Editing a minibinder against a putative bacterial antitoxin

The target is a putative antitoxin component of a bacterial toxin-antitoxin system, from the TIGR02293 family.

Target sequence, possibly a single domain: MTTLESAVLDATRAEEQILSGIEWAEAEHLAGWLDISILRLAELLQIPPATMTRRKAQGRFTVNESERIVRLARLWFLACQATGSTPGARSWLKRPQYGLNGRVPLEVARLEVGARSVENLLQRIHYGILA

Starting minibinder, 84 residues: SKIRERALKELKEGGKEDAFLVMAIIYYGKQPSPSIEGIEDKLELLKDVRDFIKSNDVKQKETLLKQVERAIKIVEKRLEEAKQ

Here is the predicted structure of the unmutated complex.
Amino acid sequence: MTTLESAVLDATRAEEQILSGIEWAEAEHLAGWLDISILRLAELLQIPPATMTRRKAQGRFTVNESERIVRLARLWFLACQATGSTPGARSWLKRPQYGLNGRVPLEVARLEVGARSVENLLQRIHYGILA
Amino acid sequence: SKIRERALKELKEGGKEDAFLVMAIIYYGKQPSPSIEGIEDKLELLKDVRDFIKSNDVKQKETLLKQVERAIKIVEKRLEEAKQ
């Protein structure tokens, strides 16, 4: 179980990891799961390229950057849970969605309010199936 | 509408084996609309989804049928209230 996976499953672990700073390797895991480049991930996290280069050299992200990483990781795992597969999660997060008025989940999730909307949509669809 | 046509196309192509897709379309149909025409379009969509579920061997058929029937009742009430 990766550090990000652990943080998504346990709020106490999330707080600890965010306050300590998420390690660079965890961003690589997240980019790999989403099947995107580190540069594209930096864009989604709103981290300038020069800053991202510095984070790689330093090995850790700031608290605010780490919070955004954990937020995006949470959406990844919720999409996997709801769609039931890695390809399904990747496709859903990258394509326009009816429940977001045609907007793309990863783009909407660049902002905290957007990430909450994506999470709510995933949970509504998932729990509708479980009911 | 163009959205309804697209949703029905996706449903026909992948809905039998993808309960998430079916539920995503049902949830969209449940969302409010600012006009009577929009409410009617979503109701038509939901009825088409119900027909698809009844006519095919859909994964999680019983659950999805309950969900779409409940959604139809919600939207019918919304339409009735909008027409007062």

The site on the target combines a largely hydrophobic helical surface, including W92, L122, R124, I125, G128 and I129, with a loop carrying Y98 and G99. The structures and all effects on binding come from computational predictions, not measurements. Residues below belong to the binder unless marked as the target's.

1. Problem: A19 in helix 2 grazes target I129, and Y28 in the same helix rests on target Y98. What does A19L+Y28W do? Solution: The variant ranks far lower than the start and is dropped. It has no reliable placement on the target. Either larger side chain might crowd the interface, but their effects cannot be separated.

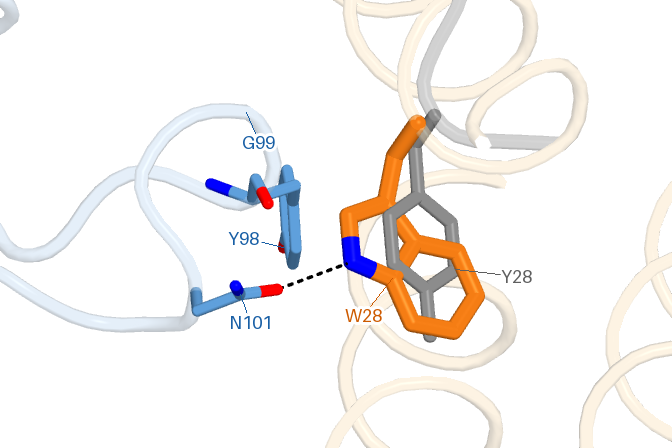
Y28W near target Y98, G99 and N101, with the old side chain gray, the new one orange and target residues blue. In every panel, a dashed line is a polar contact in that particular model; the text follows the consensus of the predictions, so the two can differ.

2. Problem: E10 in helix 1 forms a salt bridge with target R95, and both hydrogen-bonds to and lies against target Y98. How does E10L fare? Solution: It is predicted to destabilize the complex greatly. No dependable bound arrangement emerges, perhaps because leucine cannot make glutamate's polar contacts.

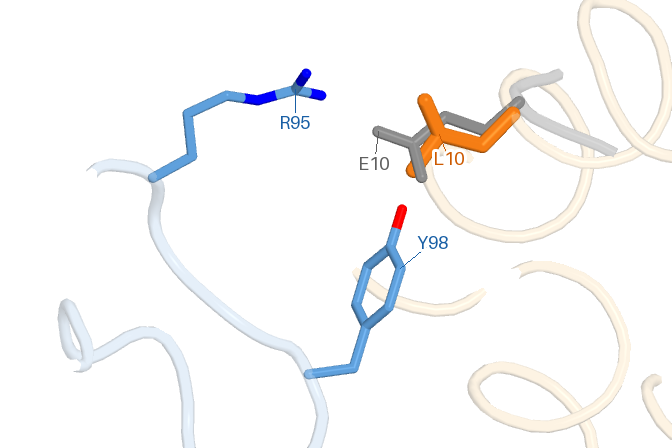
E10L, overlaid on the earlier design's pose, with target R95 and Y98.

3. Problem: E17 lies in a loop and makes no lasting target contact. Does E17D matter? Solution: The variant ranks higher and becomes the best design so far. D17 makes no lasting contact either, so contacts do not explain the gain.

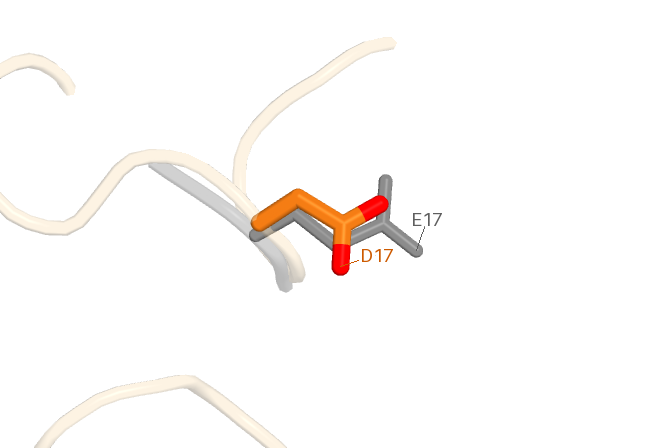
E17D, with no target residue close enough to draw.

4. Problem: Q67 in helix 4 sits against target G128 and hydrogen-bonds to its backbone. What follows from Q67S? Solution: The variant is a far poorer predicted binder. S67 only brushes target G128, although I25 gains contact with target Y98. Serine is probably too short to reach the backbone.

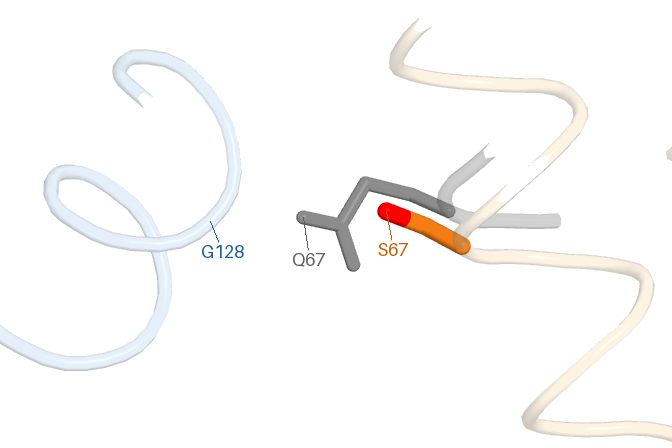
Q67S beside target G128.

5. Problem: In helix 2, A24 touches target I125, and Y27 lies against target L121 and R124. What happens with A24E+Y27D? Solution: The pair is predicted to stabilize the complex greatly, and joins E17D in the best design so far. E24 hydrogen-bonds to target W92 while still touching target I125, and D27 forms a salt bridge with target R124. A19 also settles against target I129, and Q31 hydrogen-bonds to the backbone of target G99. The carboxylates plausibly suit the tryptophan's ring NH and the arginine's positive charge, though neither edit can be credited alone.

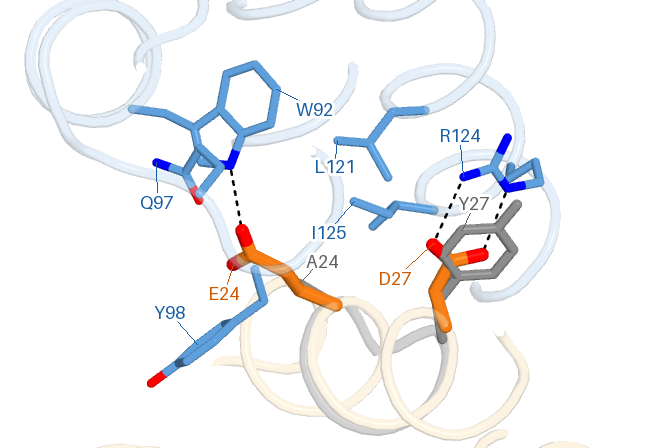
A24E+Y27D with target W92, L121, R124 and I125.

6. Problem: G38 and D48 in helix 3 have no persistent target contacts. What does G38E+D48K change? Solution: The ranking is about the same, and the pair is not kept. Neither new side chain engages the target, which may explain the tolerance.

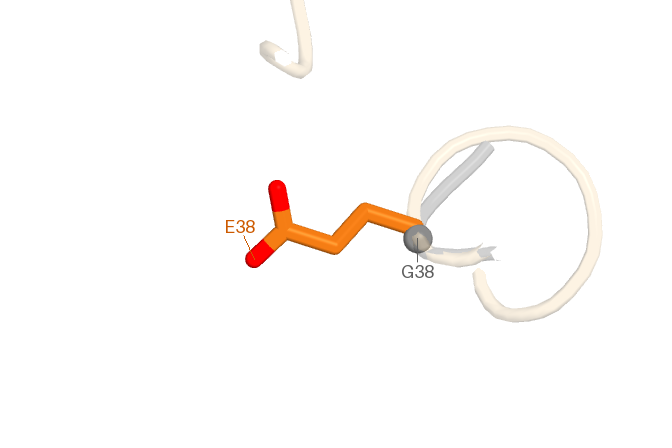
G38E, with no target residue near enough to show.

7. Problem: R6 in helix 1 just brushes target Y98. How does R6K compare? Solution: Predicted binding is essentially unchanged, so R6 stays. Lysine preserves both the positive charge and the glancing contact.

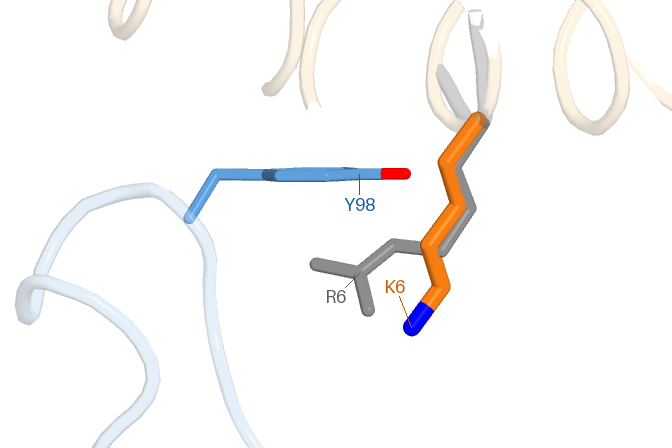
R6K beside target Y98.

8. Problem: Q67 meets target G128 through packing and a backbone hydrogen bond. What does Q67E do? Solution: It ranks far below the best design so far. E67 hardly reaches target G128. Glutamate matches glutamine's size but lacks its amide NH2, suggesting that donating a hydrogen bond to the backbone carbonyl matters.

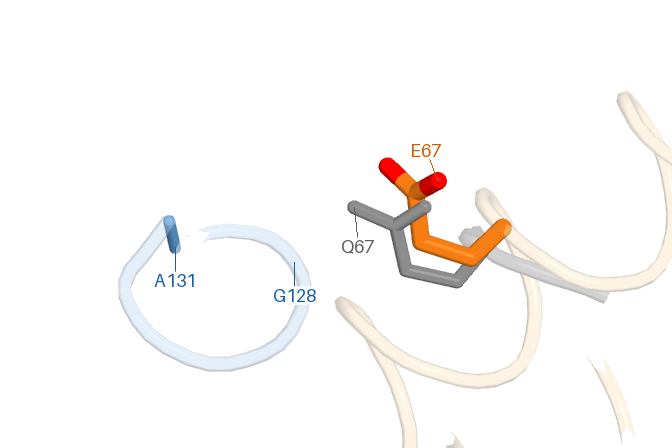
Q67E with target G128 and A131.

9. Problem: R6 grazes target Y98, while loop residue Q31 hydrogen-bonds to the backbone of target G99. How does R6Y+Q31H fare? Solution: It is a poorer predicted binder. Y6 now lies against target Y98, but E10 stops packing there and H31 holds no regular target contact. These losses may outweigh the new contact, and either edit could be responsible.

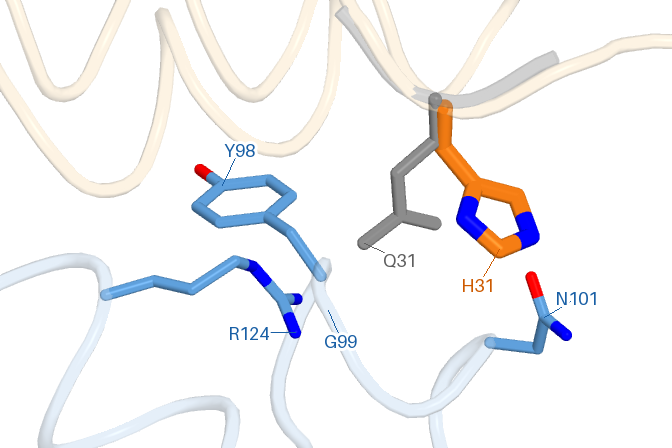
Q31H with target Y98, G99, N101 and R124.

10. Problem: In the best design so far, E10 touches and hydrogen-bonds to target Y98. What comes of E10K? Solution: The edit is predicted to destabilize the complex severely. The binder cannot be placed with confidence. As with leucine, losing the carboxylate that partners the tyrosine is a likely cause.

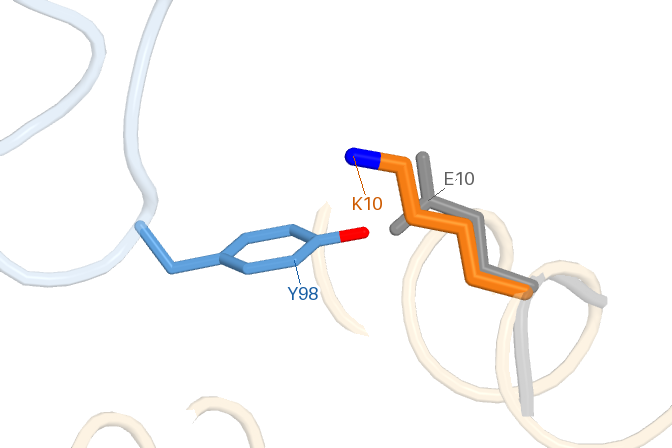
E10K, overlaid on the earlier design's pose, with target Y98.

11. Problem: M23 in helix 2 nestles against target I125, G128 and I129. What is the effect of M23Y? Solution: The variant ranks much lower. Y23 touches the same residues and F20 gains target I129, but A19 loses target I129, F20 loses target L122, and E24 loses target I125. The rigid ring may displace neighbors that flexible methionine accommodates.

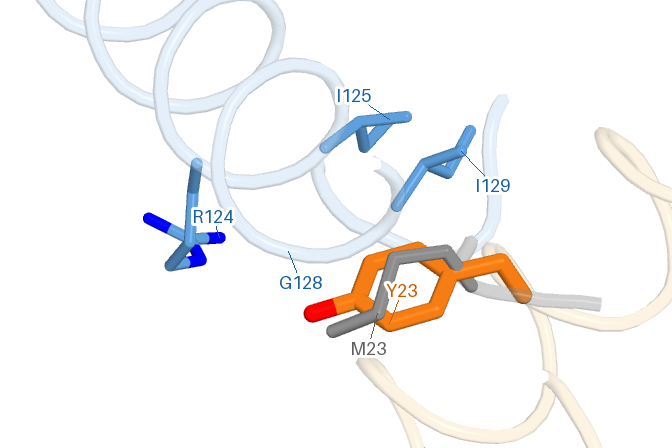
M23Y with target R124, I125, G128 and I129.

12. Problem: Q67 offers its amide to the backbone of target G128. How does Q67M compare? Solution: It gives a much poorer predicted binder. M67 lies against target I129 instead. D27 gains target I125, but A19, F20 and M23 lose target I129, L122 and I125, respectively. Hydrophobic contact apparently cannot replace the hydrogen bond.

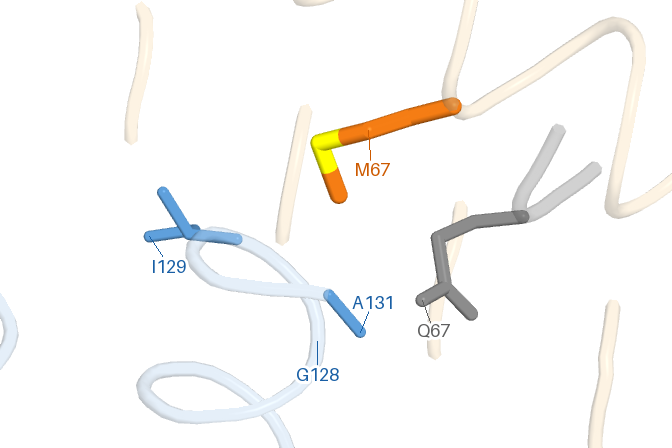
Q67M with target G128, I129 and A131.

13. Problem: Loop residue Q60 skims target I129. What does Q60K bring? Solution: It ranks about level and is not carried forward. K60 rests more fully on target I129, but this contact seems to add little.

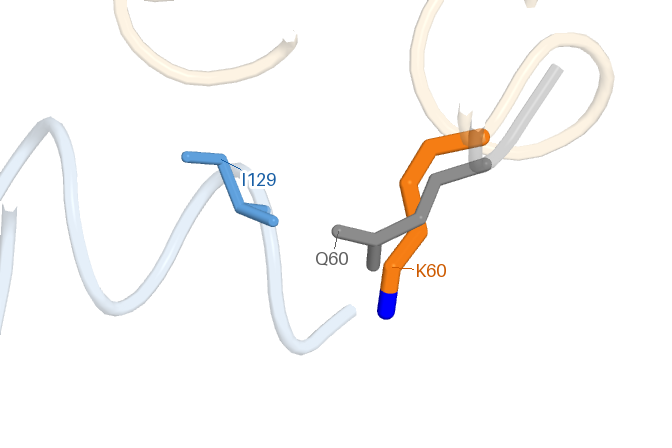
Q60K beside target I129.

14. Problem: A7 in helix 1 contacts target Y98, and Q67 hydrogen-bonds to target G128. What happens with A7V+Q67H? Solution: The pair is predicted to destabilize the complex strongly. V7 still touches target Y98, and H67 keeps both the packing and the backbone hydrogen bond, while T63 loses target I129. Valine's bulk or histidine's shape could disturb the fit; retaining the bond is not enough here.

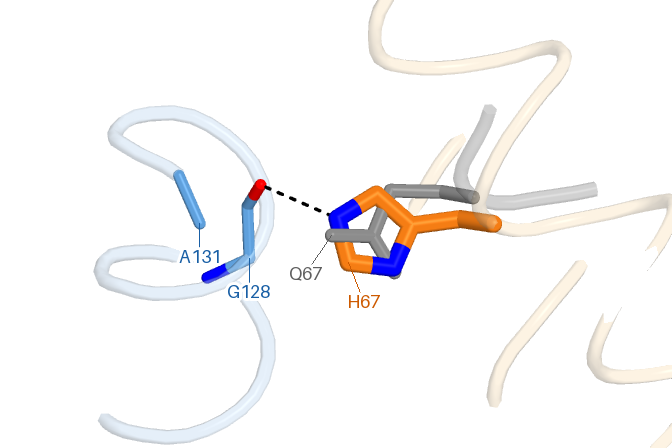
Q67H with target G128 and A131.

15. Problem: Q60 makes light contact with target I129. How does Q60A fare? Solution: Predicted binding holds about steady, and Q60 stays. A60 has no lasting target contact. Together with Q60K, this suggests that the position contributes little.

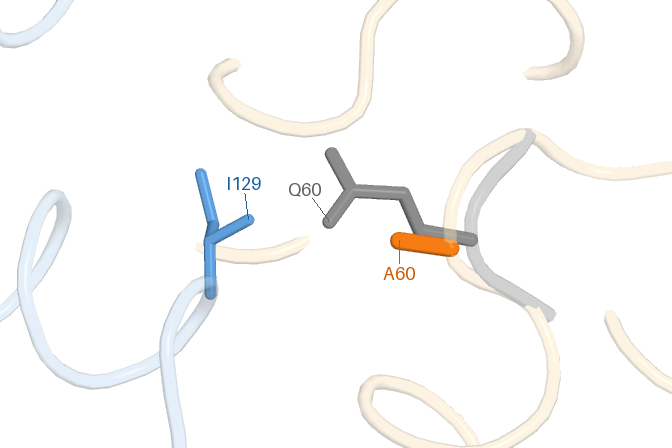
Q60A near target I129.

16. Problem: R6 brushes target Y98, and Q67 touches and hydrogen-bonds to target G128. What does R6M+Q67L do? Solution: The variant ranks far lower. M6 still only grazes target Y98, and L67 touches target G128 without the bond. M23 loses target G128, and target I129 loses T63 while gaining F20. The other Q67 variants make leucine the likelier cause, though it is not tested alone.

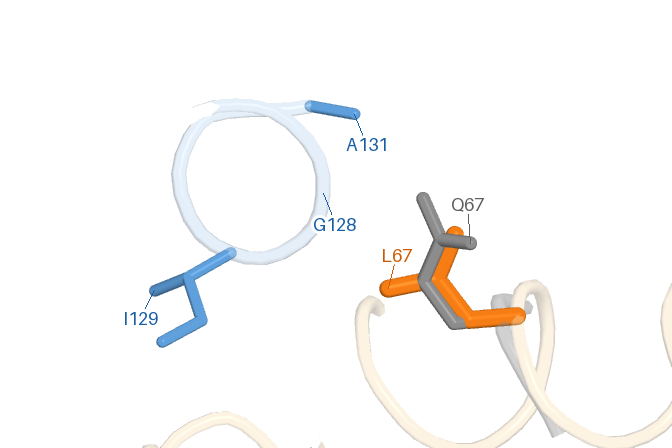
Q67L with target G128, I129 and A131.

The best design overall is variant 5, carrying E17D+A24E+Y27D. It ranks far higher than the start, and its interface is predicted with confidence.

Final sequence: SKIRERALKELKEGGKDDAFLVMEIIDYGKQPSPSIEGIEDKLELLKDVRDFIKSNDVKQKETLLKQVERAIKIVEKRLEEAKQ

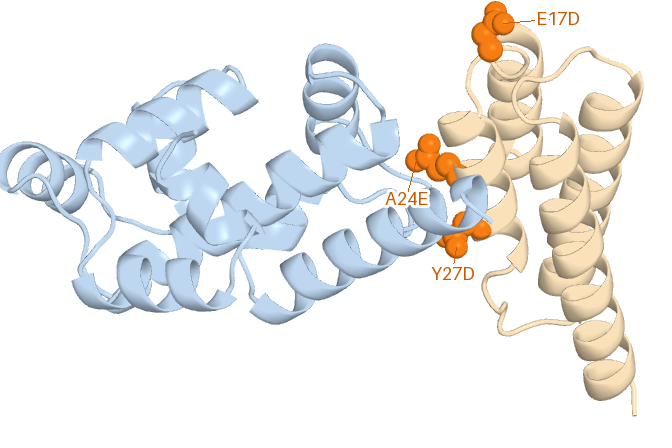
The final complex, with the target pale blue, the binder pale orange and the E17D+A24E+Y27D side chains as orange spheres.

What does this target want from a binder? The predictions favor a hydrophobic center on helix 2, with F20 against target A82, T83, W92, L122 and I125, and flexible M23 against target I125, G128 and I129. F20 is never edited, so its role is inferred from contacts alone. Beside this center they favor the acidic pair E24 and D27, facing target W92 and R124.

The modelled interface also favors glutamine at 67 for the backbone of target G128, and glutamate at 10 for target Y98, which I3, A7 and Y28 surround. Q31 adds a hydrogen bond to the backbone of target G99, and aspartate is preferred to glutamate at 17 for reasons the contacts do not reveal.

The predictions argue against replacing E10 or Q67, or placing tyrosine at 23. Larger side chains at 7, 19 and 28 are suspect, as is R6Y+Q31H, though that evidence comes only from paired edits. R6K and the edits tried at 38, 48 and 60 are tolerated without predicted gain.